Researcher: The target is a SinR family protein from Acinetobacter, possibly a single domain of it: MAAYSITYDLHKIKNYTRLQEGIDALSGMIWVKPTLSQFIVKTTYTSSQIRDFLKSYVDHDDTIFVAKIDLNDWASYNVEQKLVDPLKTTFF

The starting nanobody, numbered sequentially like the target, is: QLQLVESGGGLVQAGGSLRLSCTASGSASRMGWFRQGPGKEREFVAVIFTDSGSTYYVDSVKGRFTISRDNAKNTLYLQMNSLKSEDTAVYYCAANVGDYVSDLYWGKGTRVTVSS

Computed backbone of the complex, before any changes:
């Protein structure tokens, strides 16, 4: 498994519930949102596979950006402790 | 605190069926099943969403397992058919109540043993 940051902008009809269904499906219900427009997940999927999977969970005018991340090297400023604690140790 | 209680585990021969139940002390919009085989990490099995009724399964159980929910009873089910020895695990009910981080409540688990 590898860790990924998935950032997004939903426009017009903002179906955040639909997007979260996609995130739950690919992550096995285990994720965190360090910011409002970001999910951190672990998955066996590649970044391209994540993008292609999530395309059906958003509208054509929405944006998704997926990047593999290193959970051993990150930092945050002004993020709630409950959102940072999973990222400081073994993610779930 | 949300409480989850699983039941329905047992010993079954390969090819057999079991139905697991999970009773919740309150409501949650995202509920699912995980399992942990001997010496393995806990893995995702299936999830159901109250709002859409959508379901998702790990590839290894697709077509064999069915997740469902009785909202009136706050009860989650996992129908397991065509069981294989690799399905042997402790099965955990989980509910995700988090908005910004997965905030999973777990049951104590129910054991499923599939003999060949």
């Amino acid at each position: 498994m590898a860790a990924y940051s998935i950032t997004y902008d939903l426009h017009k009809i903002k179906n955040y519930t639909r997007l979260q269904e996609g995130i739950d499906a690919l992550s096995g219900m285990i994720w965190v949102k360090p910011t409002l427009s970001q999910f951190i997940v672990k998955t066996t999927y590649t970044s391209s596979q994540i993008r292609d999977f999530l395309k059906s969970y958003v509208d054509h005018d929405d944006t998704i950006f997926v990047a593999k991340i290193d959970l051993n090297d990150w930092a945050s400023y002004n993020v709630e402790q409950k959102l940072v604690d999973p990222l400081k140790t073994t993610f779930f | 605190q949300l409480q989850l209680v699983e039941s329905g585990g047992g010993l079954v021969q390969a090819g057999g069926s079991l139905r697991l139940s999970c009773t919740a002390s309150g409501s949650a919009s995202r509920m699912g099943w995980f399992r942990q085989g001997p010496g393995k990490e806990r893995e995702f099995v299936a999830v159901i969403f109250t709002d859409s009724g959508s379901t998702y399964y790990v590839d290894s159980v697709k077509g064999r397992f069915t997740i469902s929910r009785d909202n009136a009873k706050n009860t989650l089910y996992l129908q397991m058919n065509s069981l294989k020895s690799e399905d042997t695990a402790v099965y955990y009910c989980a509910a995700n109540v988090g908005d910004y981080v997965s905030d999973l409540y777990w049951g104590k688990g129910t054991r499923v043993t599939v003999s060949s």

Modeller: All structures and changes in binding here come from computer prediction, not from the lab.

Researcher: The first trial combines R30Y in the binder's CDR1 loop with N96G, S102Y and L104I in CDR3. What happens?

Modeller: Predicted affinity decreases, so the starting design remains the parent, the design that substitutions are made on. In it, R30 forms a salt bridge with target D24, N96 hydrogen-bonds to the backbone of target M29, S102 to that of target M29 and W31, and L104 rests against target I30. The variant cannot be placed reliably, so its contacts are unknown, and no single substitution can be blamed.

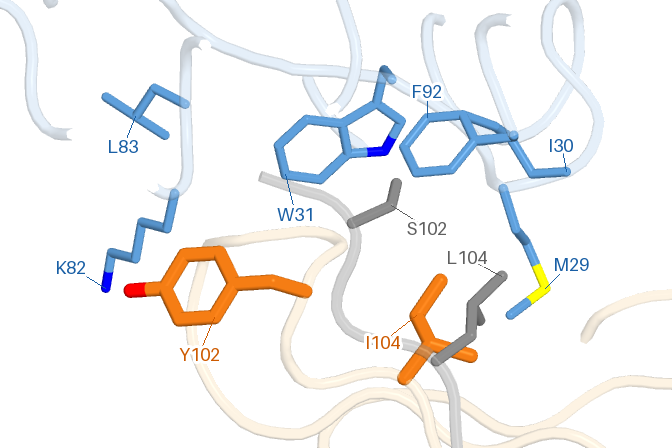
S102->Y and L104->I overlaid on the parent's pose near target M29, I30 and W31, with old side chains gray, new ones orange and target residues blue. Only one of the repeated predictions is pictured each time, with dashes for its possible hydrogen bonds; the text follows the consensus of the predictions, so the two can differ.

Researcher: What about Y56->H, at the edge of CDR2?

Modeller: Predicted affinity is essentially unchanged, and the parent stays. Tyrosine lies against target A25 and Y57 and hydrogen-bonds to the latter. Histidine keeps only the A25 contact, and binder F44 loses touch with target M29. A smaller aromatic ring apparently suffices, and the hydrogen bond seems dispensable.

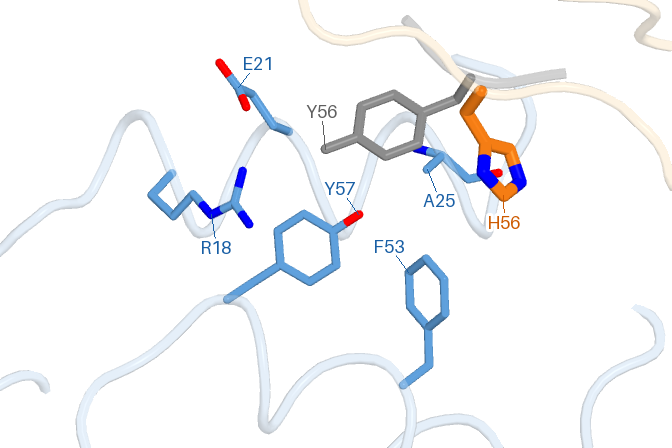
Y56->H beside target A25, F53 and Y57.

Researcher: How does G98->D in CDR3 fare?

Modeller: The predicted effect is positive, and this becomes the parent. Glycine only grazes target Q20 and W31, whereas aspartate forms a salt bridge with target K82. Elsewhere, binder S102 gains packing with target W31, and binder W106 with target F91. Binder S54 and N96 lose their hydrogen bonds to the target, and binder Y56 its packing with target Y57. The charge pair may help, but so may these wider shifts or the replacement of a flexible glycine.

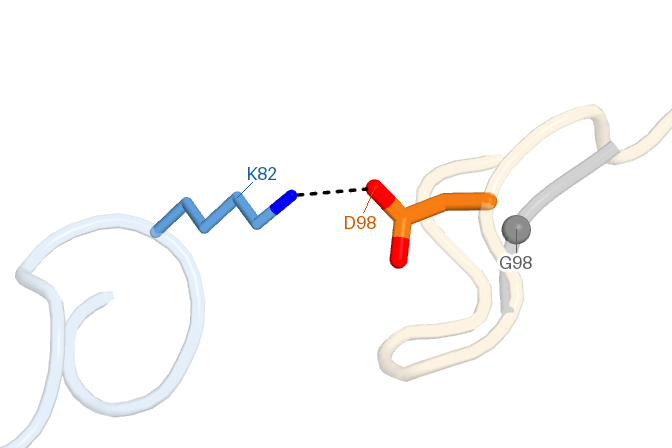
G98->D with target K82.

Researcher: And its neighbour, D99->E?

Modeller: The predicted effect is neutral, so D99 stays. Aspartate brushes target W31 and K33, and the longer glutamate adds only a faint contact with target Q20. Binder Y100 gains packing with target L36, while binder V101 and W106 lose theirs with target P86 and F91, respectively. Neither acid makes a salt bridge with the nearby lysine.

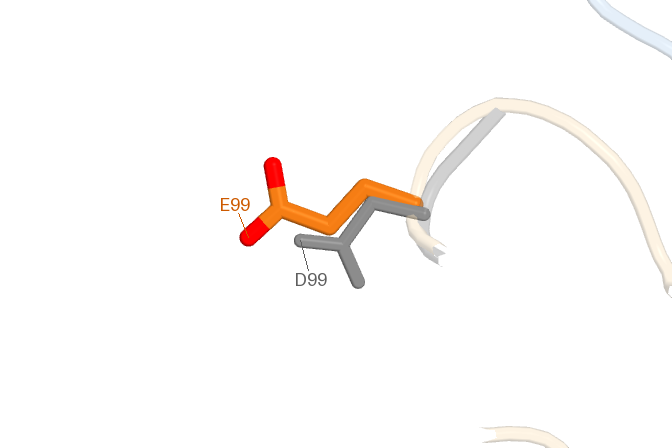
D99->E, with no target residue close enough to draw.

Researcher: What does R30->Y do on its own?

Modeller: Predicted affinity decreases sharply, and the parent is kept. Arginine lies against target D24 and W31 and pairs its charge with D24. Tyrosine replaces that flexible, positive chain with a rigid, neutral ring. The variant has no dependable pose, so the contacts cannot show whether charge or shape is responsible.

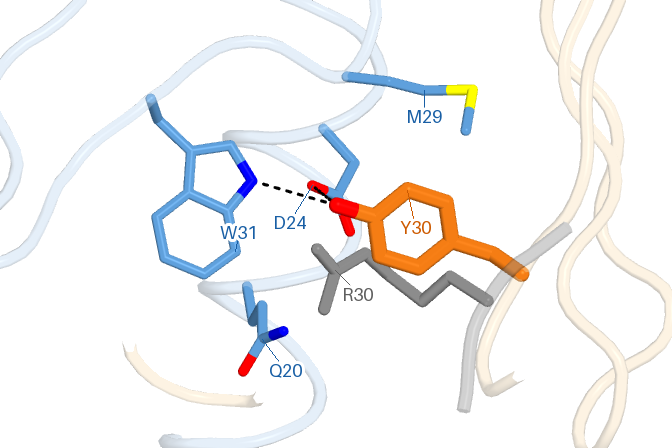
R30->Y near target Q20, D24, M29 and W31.

Researcher: What comes of L104->V, late in CDR3?

Modeller: The predicted effect is strongly negative, so leucine stays. It sits against target I30 in the parent, while the variant's placement is uncertain. Valine is also hydrophobic, but it is shorter and branches closer to the backbone, so it may fail to reach that surface or may alter the loop's shape.

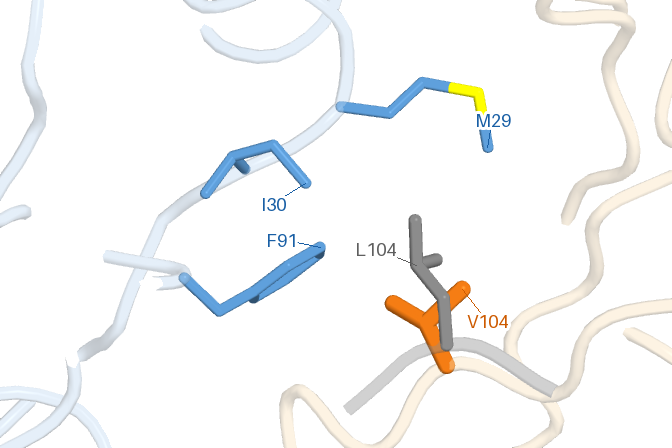
L104->V overlaid on the parent's pose, with target M29, I30 and F91.

Researcher: Back in CDR1, how about R30->T?

Modeller: Predicted affinity increases greatly, making this the new parent. Threonine gives up arginine's salt bridge and packing and only skims target D24 and M29. Binder V101 also loses target P86, and binder W106 loses target F91. These losses don't explain the gain. Given the tyrosine result, one inference is that a small side chain fits here more easily than a bulky one, and that the salt bridge is not needed.

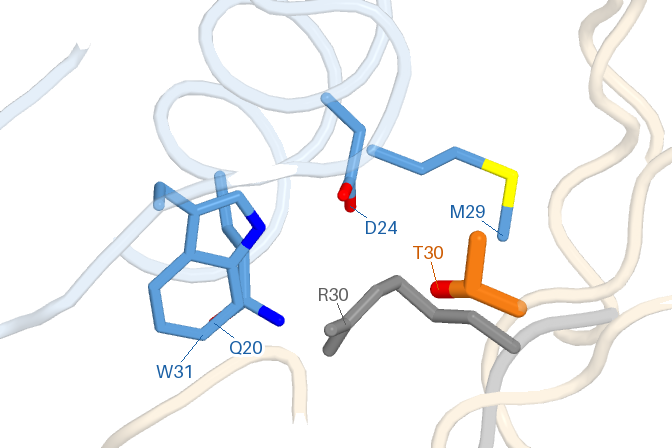
R30->T near target Q20, D24, M29 and W31.

Researcher: What is the result of Y56->M?

Modeller: There is a large decrease in predicted affinity, and Y56 is retained. In this parent, tyrosine leans on target A25 and F53, both in helices. With methionine, no reliable binding arrangement emerges. Since histidine is tolerated in an earlier parent, this surface may want a flat ring more than a flexible hydrophobic chain.

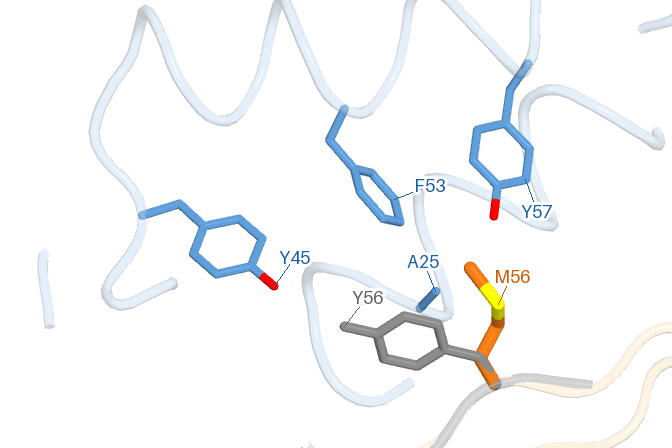
Y56->M among target A25, Y45, F53 and Y57.

Researcher: What does D99->E do now that the parent carries T30?

Modeller: Again predicted affinity holds steady, and the parent is unchanged. Both acids make only glancing contact with target Q20, W31 and K33, so the extra methylene appears to reach nothing useful.

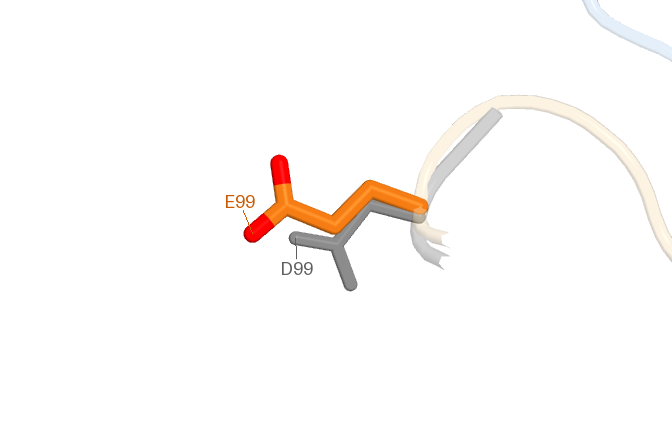
D99->E, with no target residue within drawing range.

Researcher: And L104->F?

Modeller: Predicted affinity decreases steeply, so the substitution is dropped. Leucine here contacts target M29, while phenylalanine contacts both M29 and I30. Binder F34 also gains target I30, but binder S102 loses its packing with target W31. The larger ring may nudge CDR3 out of its preferred fit despite the added contacts. With valine also unfavorable, leucine's particular size and shape seem to matter.

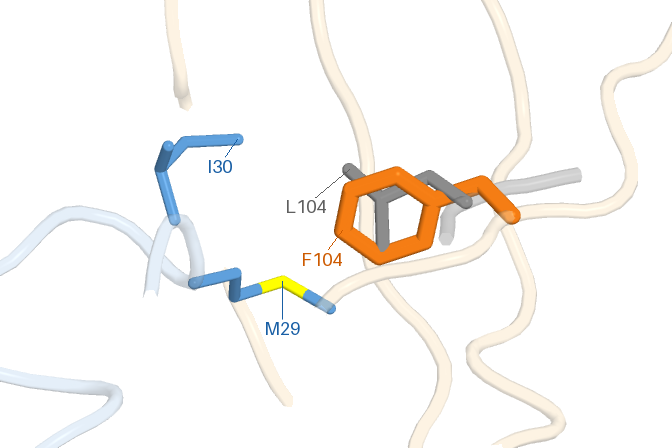
L104->F against target M29 and I30.

Researcher: Nearby in CDR3, what follows from S102->F?

Modeller: Its predicted effect is strongly negative, and serine stays. Serine's hydroxyl hydrogen-bonds to the backbone of target M29 and W31. Phenylalanine keeps the separate backbone-to-backbone bond with W31 and lies against target I30, W31 and F91, but it has no hydroxyl. The added packing probably cannot make up for leaving those polar backbone groups without their partner.

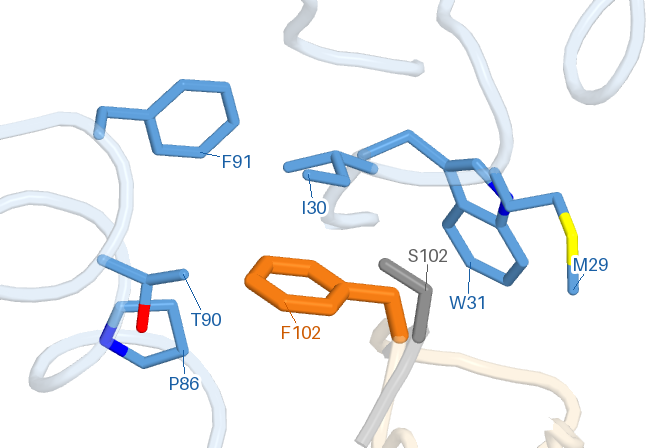
S102->F with target M29, I30, W31 and F91.

Researcher: What happens with the charge reversal D98->K?

Modeller: Predicted affinity stays about level, and the parent keeps D98. Lysine loses the salt bridge with target K82 and only brushes target Q20 and W31. Binder V101 shifts from target V32 and L83 to P86. This suggests that the salt bridge is not essential, and may not be the whole reason aspartate outperforms glycine.

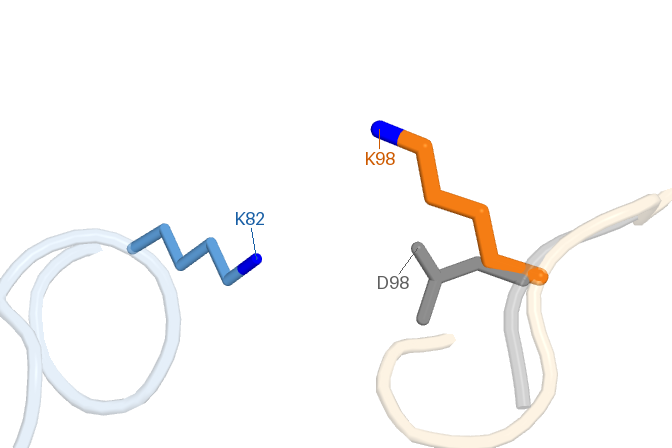
D98->K with target K82.

Researcher: And D98->F at the same position?

Modeller: Here predicted affinity decreases, so aspartate remains. Phenylalanine likewise trades the salt bridge for faint contact with target Q20 and W31. Binder V101 shifts just as it does with lysine, and binder Y100 gains packing with target K82. The contacts therefore hardly explain the difference. Perhaps this position is fairly exposed to water and suits either charge better than a hydrophobic ring.

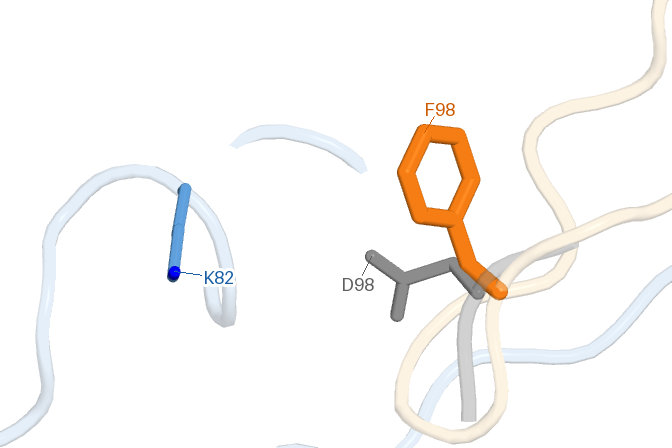
D98->F with target K82.

Researcher: What about a trial across all three loops, with S29->N, D51->E, S52->T and V97->D?

Modeller: Predicted affinity increases, and all four pass into the parent. Binder positions 29 and 97 have no consistent target contact before or after. E51 just reaches target T17, where D51 has no steady partner, and T52 preserves serine's hydrogen bond to target E21. Such small differences don't account for the gain, and none of the four can be credited individually.

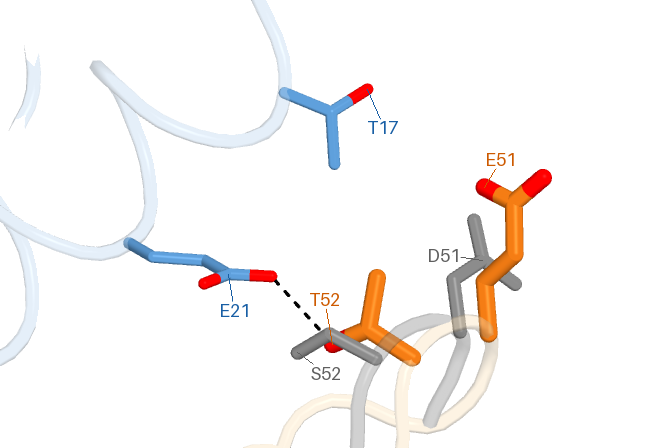
S52->T and D51->E near target T17 and E21.

Researcher: How do T52->K, D99->V, Y100->E and V101->L fare together?

Modeller: The combined predicted effect is negative, and none is kept. K52 loses threonine's hydrogen bond and scarcely meets target E21, despite the opposite charge. V99 is as peripheral as aspartate. E100 keeps the backbone bond with target K33 but gives up tyrosine's packing with target L83, gaining a salt bridge to target K82 while approaching the like charge of target E80. L101 retains target V32 and L83 but swaps F91 for K82.

Elsewhere, binder Y56 gains a hydrogen bond to target Y45, binder S102 gains packing with target I30, and binder L104 loses target M29. The lost hydrogen bond or the charge repulsion could contribute, but the trial cannot separate them.

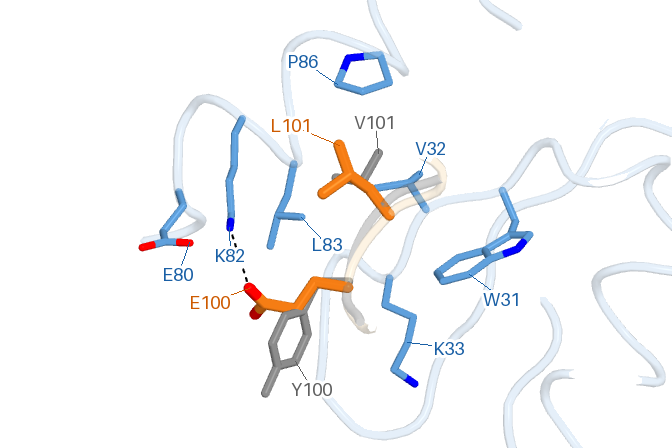
V101->L and Y100->E near target V32, K33, E80, K82 and L83.

Researcher: What does D99->A do?

Modeller: Predicted affinity shows no clear change, so the parent stands. Alanine grazes target Q20, W31 and K33 just as aspartate does. Together with the glutamate trials, this implies that neither the charge nor the length of this side chain contributes much.

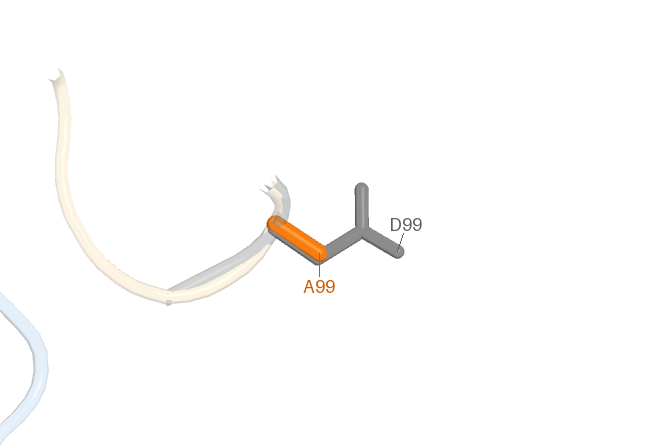
D99->A, with no target residue near enough to show.

Researcher: Which design is best overall?

Modeller: The one carrying S29->N, R30->T, D51->E, S52->T, V97->D and G98->D. Its predicted affinity is far above that of the start, and its interface is modelled with confidence. Its sequence is: QLQLVESGGGLVQAGGSLRLSCTASGSANTMGWFRQGPGKEREFVAVIFTETGSTYYVDSVKGRFTISRDNAKNTLYLQMNSLKSEDTAVYYCAANDDDYVSDLYWGKGTRVTVSS

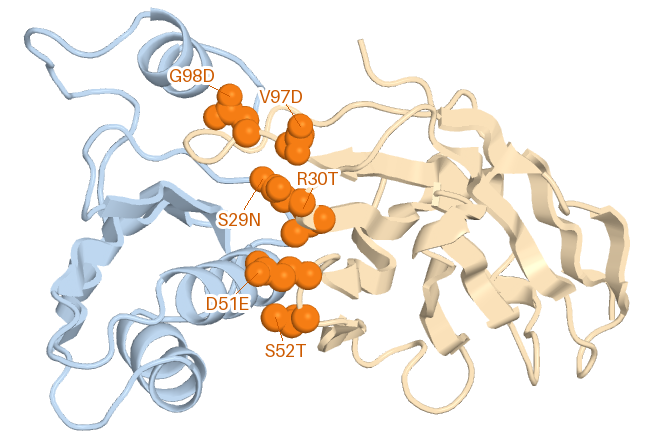
The whole final complex, with the target pale blue, the binder pale orange and side chains that differ from the start as orange spheres.

Researcher: So what does this target want from a binder?

Modeller: The predictions favor a CDR3 that pairs backbone to backbone with the target, binder Y100 with K33 and binder S102 with W31. They favor serine's small hydroxyl side chain at 102 and leucine at 104, against target M29 and I30. Binder V101 adds hydrophobic contact with target V32, L83 and F91. Binder F34, F44 and V47 surround target M29, and binder F49 lies against target E21 and D24, though no trial varies these four.

Elsewhere on the binder, the predictions favor a small residue such as threonine at 30, an aromatic ring at 56 facing target A25, and a charged residue at 98. A hydroxyl at 52 maintains the hydrogen bond to target E21, while 99 accepts aspartate, glutamate or alanine. They disfavor tyrosine at 30, methionine at 56, valine at 104, and phenylalanine at 98, 102 or 104, even where the larger ring touches more of the target.